Editing a minibinder against a conjugative transfer protein

The target was a conjugative transfer protein from Enterobacteriaceae.

Target sequence: MKTELHFKEILSRFIWLINKTLKWLPFNLVMAPVVFFYFAPDSVIADIIYDWQQSDMSEKMFLVRLYMKAAFVCTFASLLFKYLCSDAFMPGKCVNKNRGGCNE

Starting binder sequence: SPLASHAPPANAAVVGVAAGFGFPGSPEEARRGLREYFREELRRLDEREEELFRSGDASPEEIVKVMAMAFFPIMLLELLDDIDELVARA

In silico complex, binder last:
């Protein structure tokens, strides 16, 4: 009864946060390579391109998954930080963190 | 190895994140420090979740915040494991 109503609200809000993360994920996936190629040294870029050309499909998929996970984590953390800080500090967790109070 | 060129950028990112959490050091120290920090954070959050469910008085909003806060360390620990594999295969 009340537990079922609370579970539906909890699941709905958590799913909303996941959907918000997925909405912004394509932007971060595109912009991260752009920023990397703008700032990275030419030799680093050349080595990466060469190694990509020499790698097999298994190695390529590992790198793609790693990149996708990193992008998702960064996007989720950013959105989580935004919502937690707009709701004031979380009890017993974030008060002493230097990077914006909650985590990071 | 074909993964060798990707390890330095991954290590640099991890070192930067670890320095932001207050434990600068070598890439290995940064990965270890972040892993230890977030394992402990996840343990505390798991205890908090159990308390909230046991009490039965917790609001859905409070439970969602704790779940979302726990989800981040879970994903970060998995990502650190993948970076360890990248470095090992490099």
């Amino acid at each position: 009864m009340k537990t079922e109503l609370h579970f539906k609200e909890i699941l709905s809000r958590f799913i909303w946060l996941i959907n918000k993360t997925l909405k912004w994920l394509p932007f971060n996936l595109v912009m991260a390579p752009v920023v990397f190629f703008y700032f990275a040294p030419d030799s680093v870029i050349a080595d990466i391109i060469y190694d990509w050309q020499q790698s097999d499909m298994s190695e390529k998929m590992f790198l793609v998954r790693l990149y996708m996970k990193a992008a998702f984590v960064c996007t989720f953390a950013s959105l989580l930080f935004k919502y937690l800080c707009s709701d004031a500090f979380m009890p017993g967790k974030c008060v002493n963190k230097n990077r914006g109070g909650c985590n990071e | 190895s074909p993964l060798a060129s990707h390890a330095p950028p991954a290590n640099a990112a991890v070192v930067g994140v670890a320095a932001g959490f207050g434990f600068p050091g070598s890439p290995e120290e940064a990965r270890r420090g972040l892993r230890e920090y977030f394992r402990e954070e996840l343990r505390r959050l798991d205890e908090r979740e159990e308390e909230l469910f046991r009490s039965g008085d917790a609001s859905p909003e409070e439970i969602v915040k704790v779940m979302a806060m726990a989800f981040f360390p879970i994903m970060l620990l998995e990502l650190l494991d993948d970076i360890d594999e990248l470095v090992a295969r490099a």

Every structure and every effect described here came from computer prediction, and none was measured.

Round 1 made the edits Pro8Arg and Pro73His, with which the binder was expected to bind more tightly than the starting design. Pro8, in the first helix, had made no lasting contact, whereas arginine reached the target's Asp47 and formed a salt bridge. Position 73, in the third helix, stayed off the target, but nearby Ala68 and Met69 gained contact with target Leu80. Proline lacks the backbone NH that a helix uses for hydrogen bonding, so both edits may have steadied their helices. They were kept together, and this design became the template, the base for further edits.

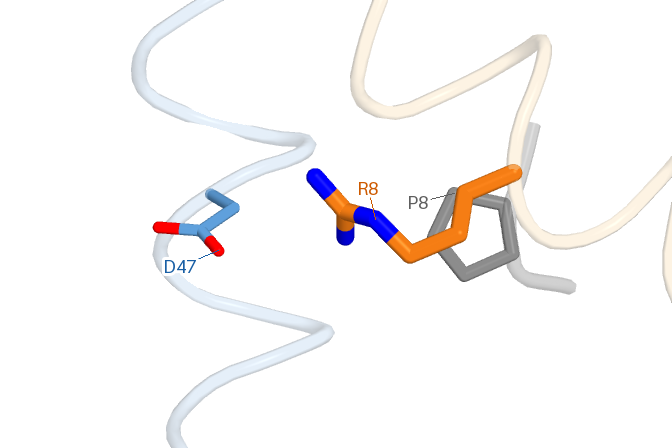
Pro8Arg beside target Asp47, with the old side chain in gray, the new one in orange and target residues in blue. Each close-up shows one of several predicted models, with close polar atoms joined by dashes; the discussion ignores those that don't recur across predictions.

Round 2 put Gly56Ala and Glu62Leu in place, and the target was predicted to be engaged about as well as by the template. The binder's loop residue 56 only grazed the target's N-terminus, at Met1 and Thr3 as glycine and at Lys2 as alanine. Position 62 had no persistent contact in either form, so neither edit had much interface to alter. Neither was kept.

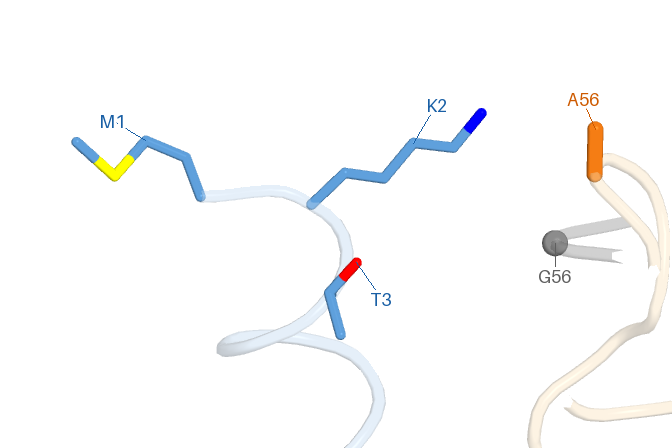
Gly56Ala near target Met1, Lys2 and Thr3.

In round 3, after Pro2Ser and Ser5Asp, predicted binding deteriorated. The binder's Ser5 had hydrogen-bonded to the target's Asp51 and to the backbone of Asp47. Aspartate lost these bonds and set a negative charge beside Asp51, a plausible source of repulsion. Serine at position 2 also gave up the proline's packing against target Gln54 and Ser55. Either loss could have contributed, and the template stood.

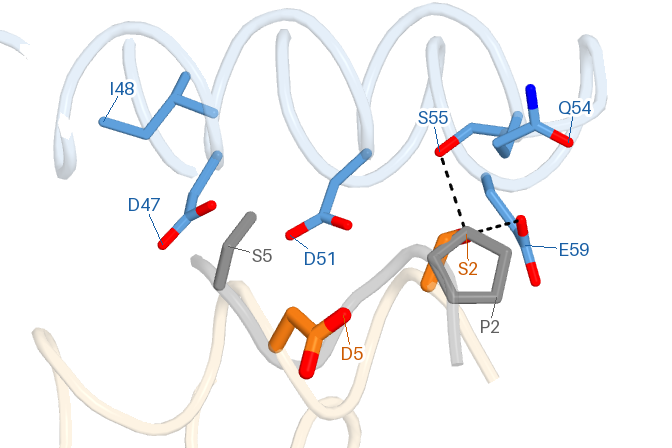
Ser5Asp and Pro2Ser with target Asp47, Ile48, Asp51, Gln54, Ser55 and Glu59.

In round 4, Ser1Tyr and Ser5Val in the binder were predicted to weaken binding greatly. Valine still lay against the target's Ile48 and Asp51, but it had no hydroxyl, and the hydrogen bonds of Ser5 disappeared. Tyr1 found no stable partner where serine had brushed target Asp51. A second poor result without Ser5 suggested that its hydrogen bonds mattered, even when the replacement was uncharged. Both edits were discarded.

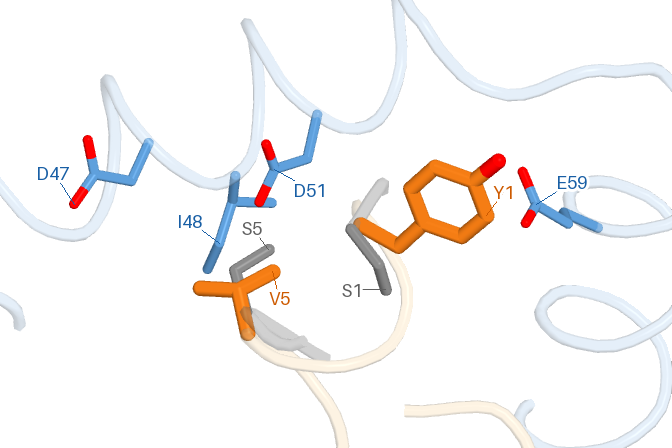
Ser5Val and Ser1Tyr with target Asp47, Ile48, Asp51 and Glu59.

With Pro9Val and Glu78Asp in round 5, the binder was expected to bind more tightly. Valine removed another proline from the first helix and lightly touched the target's Val44 and Ile48. In the third helix, Glu78 had held no regular partner, but the shorter aspartate formed a salt bridge with target Lys69, which already paired with the binder's Asp82. Better charge pairing and a more regular helix were both possible explanations. This design, now carrying four edits, became the template.

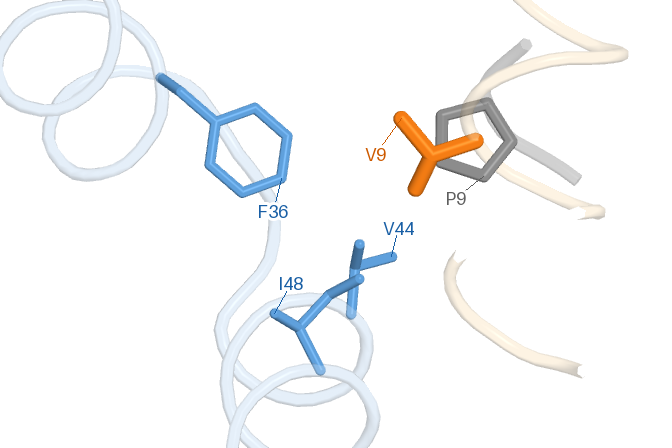
Pro9Val near target Phe36, Val44 and Ile48.

With Glu61Tyr and Ala68Trp in place in round 6, modelled engagement of the target matched that of the template. The binder's Ala68 had touched only target Leu80, while tryptophan also spread over Arg13, Phe14, Trp16 and Leu17 and hydrogen-bonded to the Phe14 backbone. Tyr61 exchanged a salt bridge with target Arg13 for a hydrogen bond to Asp87. The added contact brought no net predicted gain, and the edits were not kept.

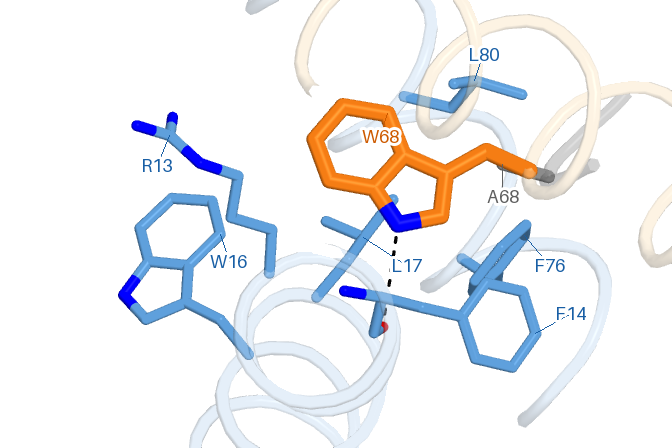
Ala68Trp among target Arg13, Phe14, Trp16, Leu17, Phe76 and Leu80.

After Glu61Arg and Ile83Val in round 7, computed binding remained comparable. The binder's Glu61 lay between opposite charges on the target, attracted to Arg13 and uncomfortably near Asp87. Arginine removed the conflict with Asp87 but created one with Arg13, so perhaps neither charge suited this spot fully. Shortening Ile83 removed only a faint contact with target Leu66. The template was unchanged.

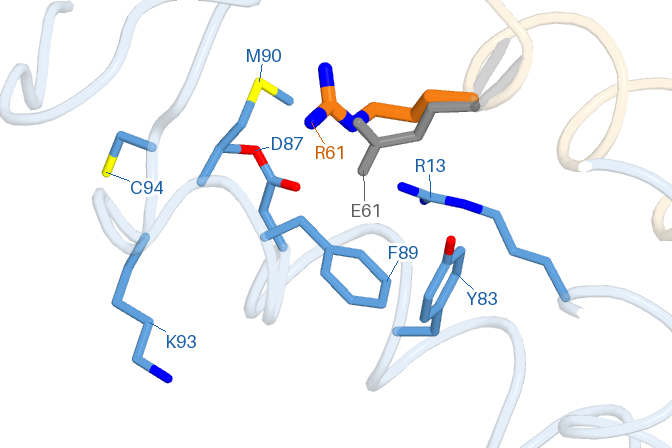
Glu61Arg with surrounding target residues, including Arg13, Tyr83 and Asp87.

In round 8, His6Phe and Met69Lys in the binder were predicted to leave binding about as it was. Phenylalanine kept the histidine's contacts with target Ile48, Asp51 and Leu63 and added Trp52, suggesting that either ring could fill this site. Lys69 still rested on target Leu84, as the hydrocarbon stem of a lysine can, but lost Leu80. A small gain may have offset a small loss. Neither edit was carried forward.

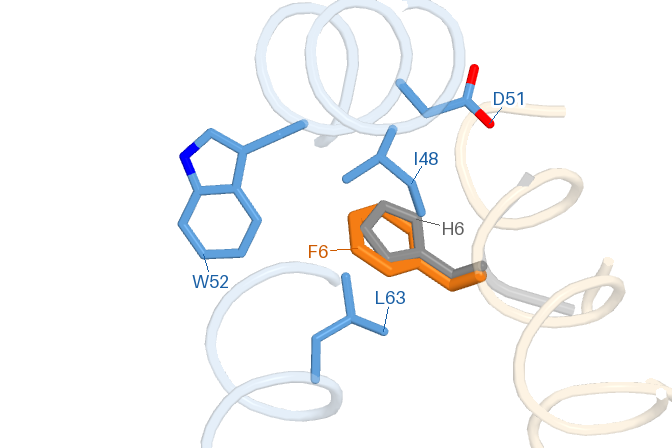
His6Phe against target Ile48, Asp51, Trp52 and Leu63.

With Ser1Asp and Leu3Ala in round 9, the binder was expected to bind less tightly. Leu3, in the first helix, had packed against the target's Glu59 and Leu63, and alanine was too short to reach Leu63. Asp1 only skimmed target Asp51, as serine had, though it brought more negative charge to an acidic region. The lost hydrophobic packing seemed the likelier cause, but the edits were not tested apart. Both were dropped.

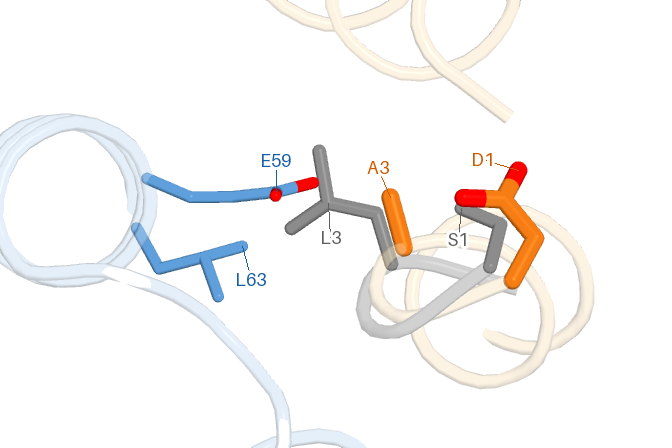
Leu3Ala and Ser1Asp with target Glu59 and Leu63.

Round 10 put Val9Pro and His73Pro in place, and the target was predicted to be engaged far worse than by the template. These edits restored two original prolines, neither of which held a contact with the target. The effects appeared elsewhere, as the binder's His6 lost target Asp51, and Ala68 and Met69 lost target Leu80. The salt-bridging residues Arg8 and Asp78 were still present, which suggested that helix shape had mattered in the earlier gains. The template was retained.

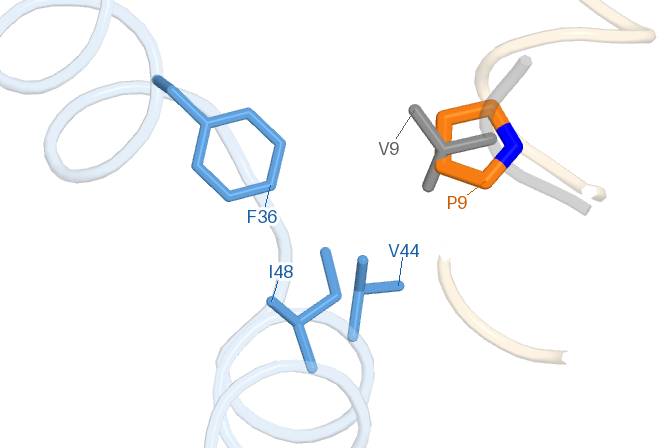
Val9Pro near target Phe36, Val44 and Ile48.

In round 11, after Pro60Ile and Leu86Tyr, predicted binding deteriorated sharply. Ile60 kept the proline's contacts with target His6 and Glu9 and added Ile10. Tyr86 kept the leucine's contact with target Phe62 and added Leu63 and Leu66. These gains did not explain the result. Proline is often well suited to the start of a helix, where Pro60 sat, so its removal may have been costly, or the tyrosine may have been too bulky. Neither edit was kept.

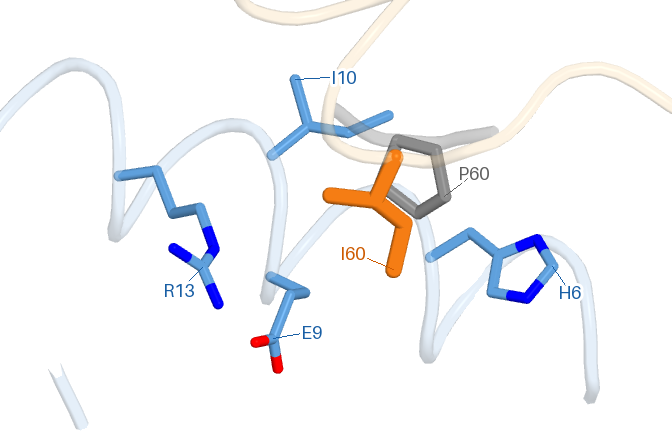
Pro60Ile with target His6, Glu9, Ile10 and Arg13.

In round 12, Ser5Leu and Glu61Gln in the binder were predicted to weaken binding. Leucine packed against the target's Asp47 and Ile48 without the serine's hydrogen bonds, and the binder's Arg8 lost its salt bridge to Asp47. Gln61 still touched target Arg13 but no longer paired with its charge. Other designs had tolerated losing that pairing, so position 5 was the stronger suspect. The template stayed as it was.

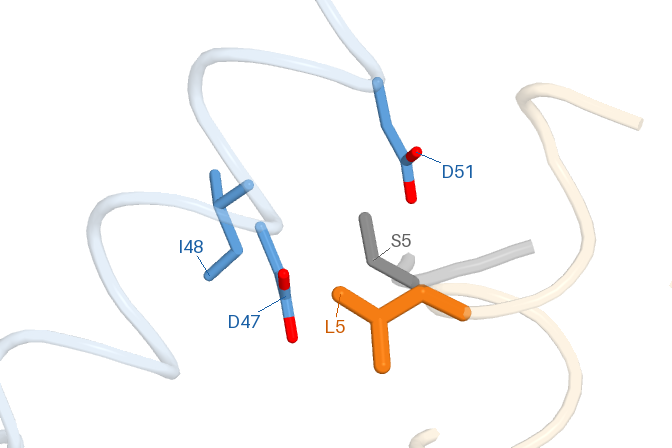
Ser5Leu with target Asp47, Ile48 and Asp51.

With Pro2Glu and Arg48Val in round 13, the binder was expected to bind about as tightly as the template. Glutamate preserved the proline's packing against target Gln54 and Ser55, although its charge came near target Glu59. Retaining that packing may have mattered more than retaining proline itself. The binder's position 48, in the second helix, was away from the interface both before and after. The edits were set aside.

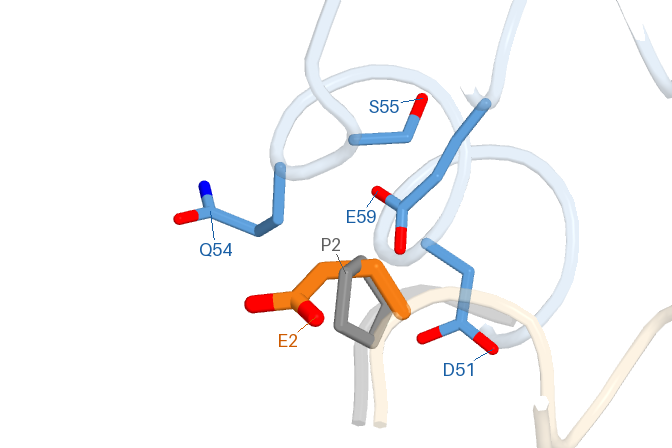
Pro2Glu with target Asp51, Gln54, Ser55 and Glu59.

With Phe72Leu and Met75Leu in place in round 14, the target was predicted to be engaged as well as by the template. Both binder positions faced the hydrophobic middle of a target helix. Leu72 kept target Phe76 and Ala77 and traded Val73 and Phe81 for Leu80, while Leu75 kept target Phe72 and Val73 but lost Phe76. This surface appeared to accept different nonpolar shapes. With no predicted gain, the template stood.

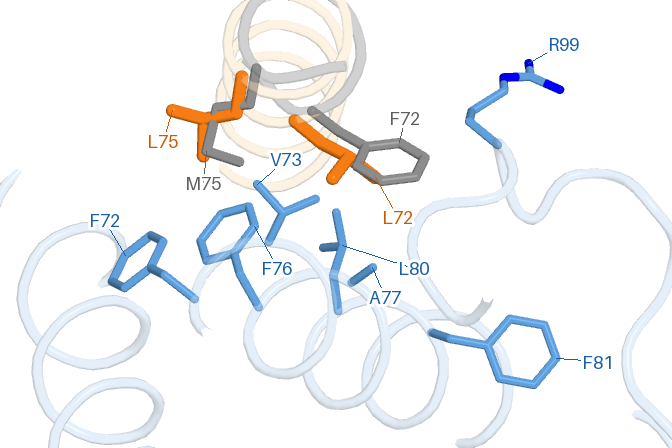
Phe72Leu and Met75Leu with target residues including Phe72, Val73, Phe76, Ala77, Leu80 and Phe81.

After Val9Ala and His73Pro in round 15, computed binding deteriorated. Alanine lost the valine's light touch on target Val44 and Ile48, and with Pro73 back, the binder's Ala68 again lost target Leu80. This design differed from that of round 10 only at position 9, and its decline was milder, consistent with alanine suiting the helix better than proline. The remaining loss could have come from either edit, and both were rejected.

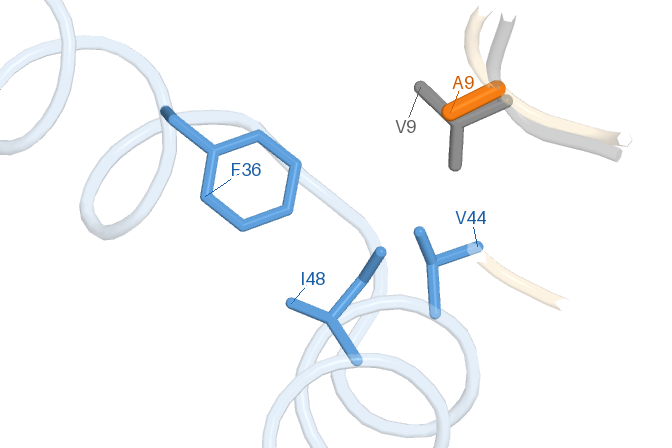
Val9Ala near target Phe36, Val44 and Ile48.

In round 16, Ala68Ile and Arg89Trp in the binder were predicted to weaken binding. Ile68 added target Leu17 and Phe76 to its contact with Leu80, and Trp89 settled against target Glu59 and Phe62, which arginine had only brushed. Meanwhile the binder's Lys65 lost target Tyr83, and its Phe72 lost target Val73. Size at position 68 was not a sufficient explanation, since the design with tryptophan there had held level. The cause remained unclear, and neither edit was kept.

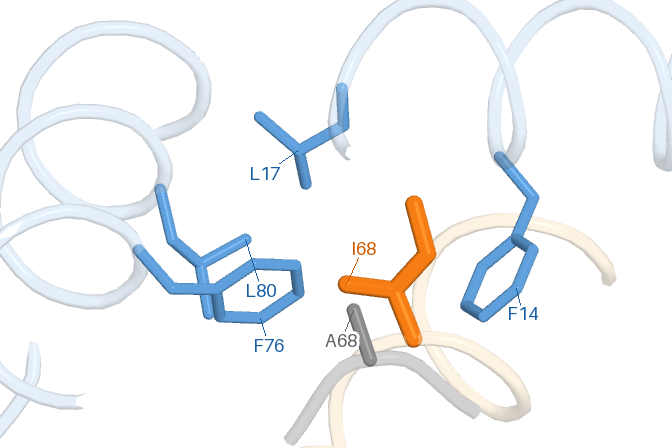
Ala68Ile with target Phe14, Leu17, Phe76 and Leu80.

With Ala4Lys and Met75Leu in round 17, the binder was expected to bind about as tightly as before. Lys4 merely grazed the target's Asp51, like the alanine, and formed no salt bridge despite its opposite charge. Leu75 again held target Phe72 and Val73 while losing Phe76. A second level result supported leucine as a workable substitute for methionine here, but the template did not change.

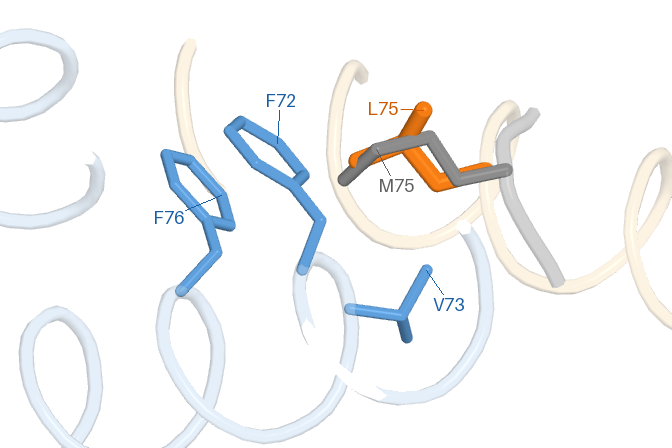
Met75Leu against target Phe72, Val73 and Phe76.

With Pro2Ile and Ser59Thr in place in round 18, the target was predicted to be engaged far worse than by the template. Ile2 left the target's Gln54 and Ser55 for Asp51, Trp52 and Leu63, and the binder's Ser5 lost its hydrogen bond to the Asp47 backbone and its packing on Asp47 and Ile48. The isoleucine may have drawn the N-terminus into a new position at the expense of Ser5. Loop residue 59 stayed off the target, though an indirect effect was possible. Both edits were dropped.

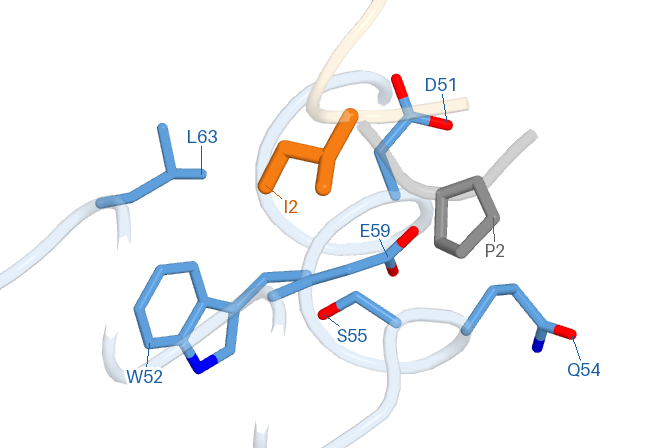
Pro2Ile with target Asp51, Trp52, Gln54, Ser55, Glu59 and Leu63.

In round 19, after Glu62Val and Asp82Ile, predicted binding deteriorated. Ile82 lay against the target's Leu66, Lys69 and Ala70 but could not replace the aspartate's salt bridge with Lys69. The binder also shifted on the target, with its Leu3 losing target Glu59 and its Ala68 losing target Leu80. Position 62 still made no contact and had tolerated leucine earlier, so the missing charge pair seemed the more likely cause. The edits were not kept.

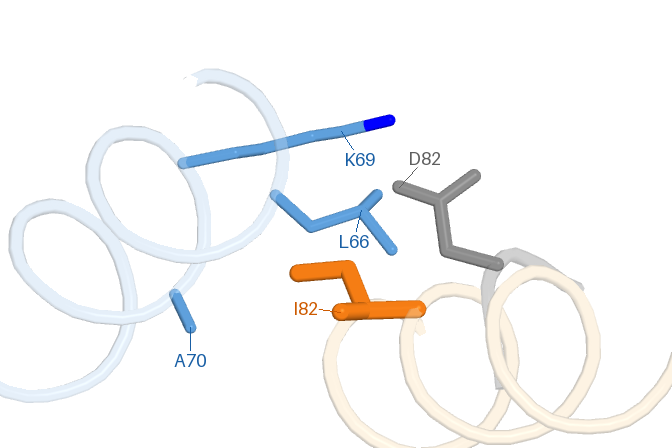
Asp82Ile with target Leu66, Lys69 and Ala70.

The best design overall was the template from round 5, carrying Pro8Arg, Pro9Val, Pro73His and Glu78Asp. It was predicted to bind far better than the starting design, with a confidently modelled interface.

Final binder sequence: SPLASHARVANAAVVGVAAGFGFPGSPEEARRGLREYFREELRRLDEREEELFRSGDASPEEIVKVMAMAFFHIMLLDLLDDIDELVARA

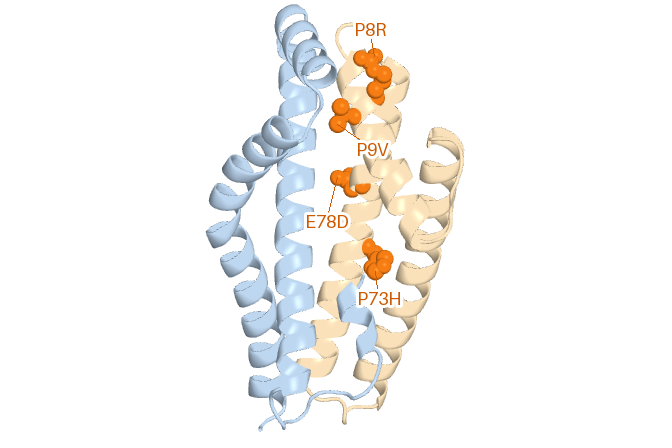
The whole final complex, with the target in pale blue, the binder in pale orange and the side chains that differ from the start as orange spheres.

The predictions favored a binder that met this target with two helices. On the first, they favored the small hydrogen-bonding Ser5 and the positive Arg8 facing the target's acidic Asp47 and Asp51 region, with Leu3 and a ring at position 6 covering target Leu63. Position 2 did best when it stayed against target Gln54 and Ser55.

Along the third helix, they favored nonpolar side chains at positions 63, 64, 67, 71, 72 and 75, facing target Ile10, Phe14, Ile18, Phe72, Val73 and Phe76, with leucine tolerated at 72 and 75. Charge pairs flanked this stretch, the acidic Asp78 and Asp82 meeting target Lys69 and the basic Lys65 meeting target Asp87. The binder's position 61 accepted varied chemistry.

Since edits came in pairs, single causes remained inferences, but the predictions argued against prolines at 9 and 73, replacing Ser5, shortening Leu3 and removing the charge at 82. They also gave no support to bulk for its own sake, since none of the designs with larger side chains at 60, 68, 86 or 89 improved on the template.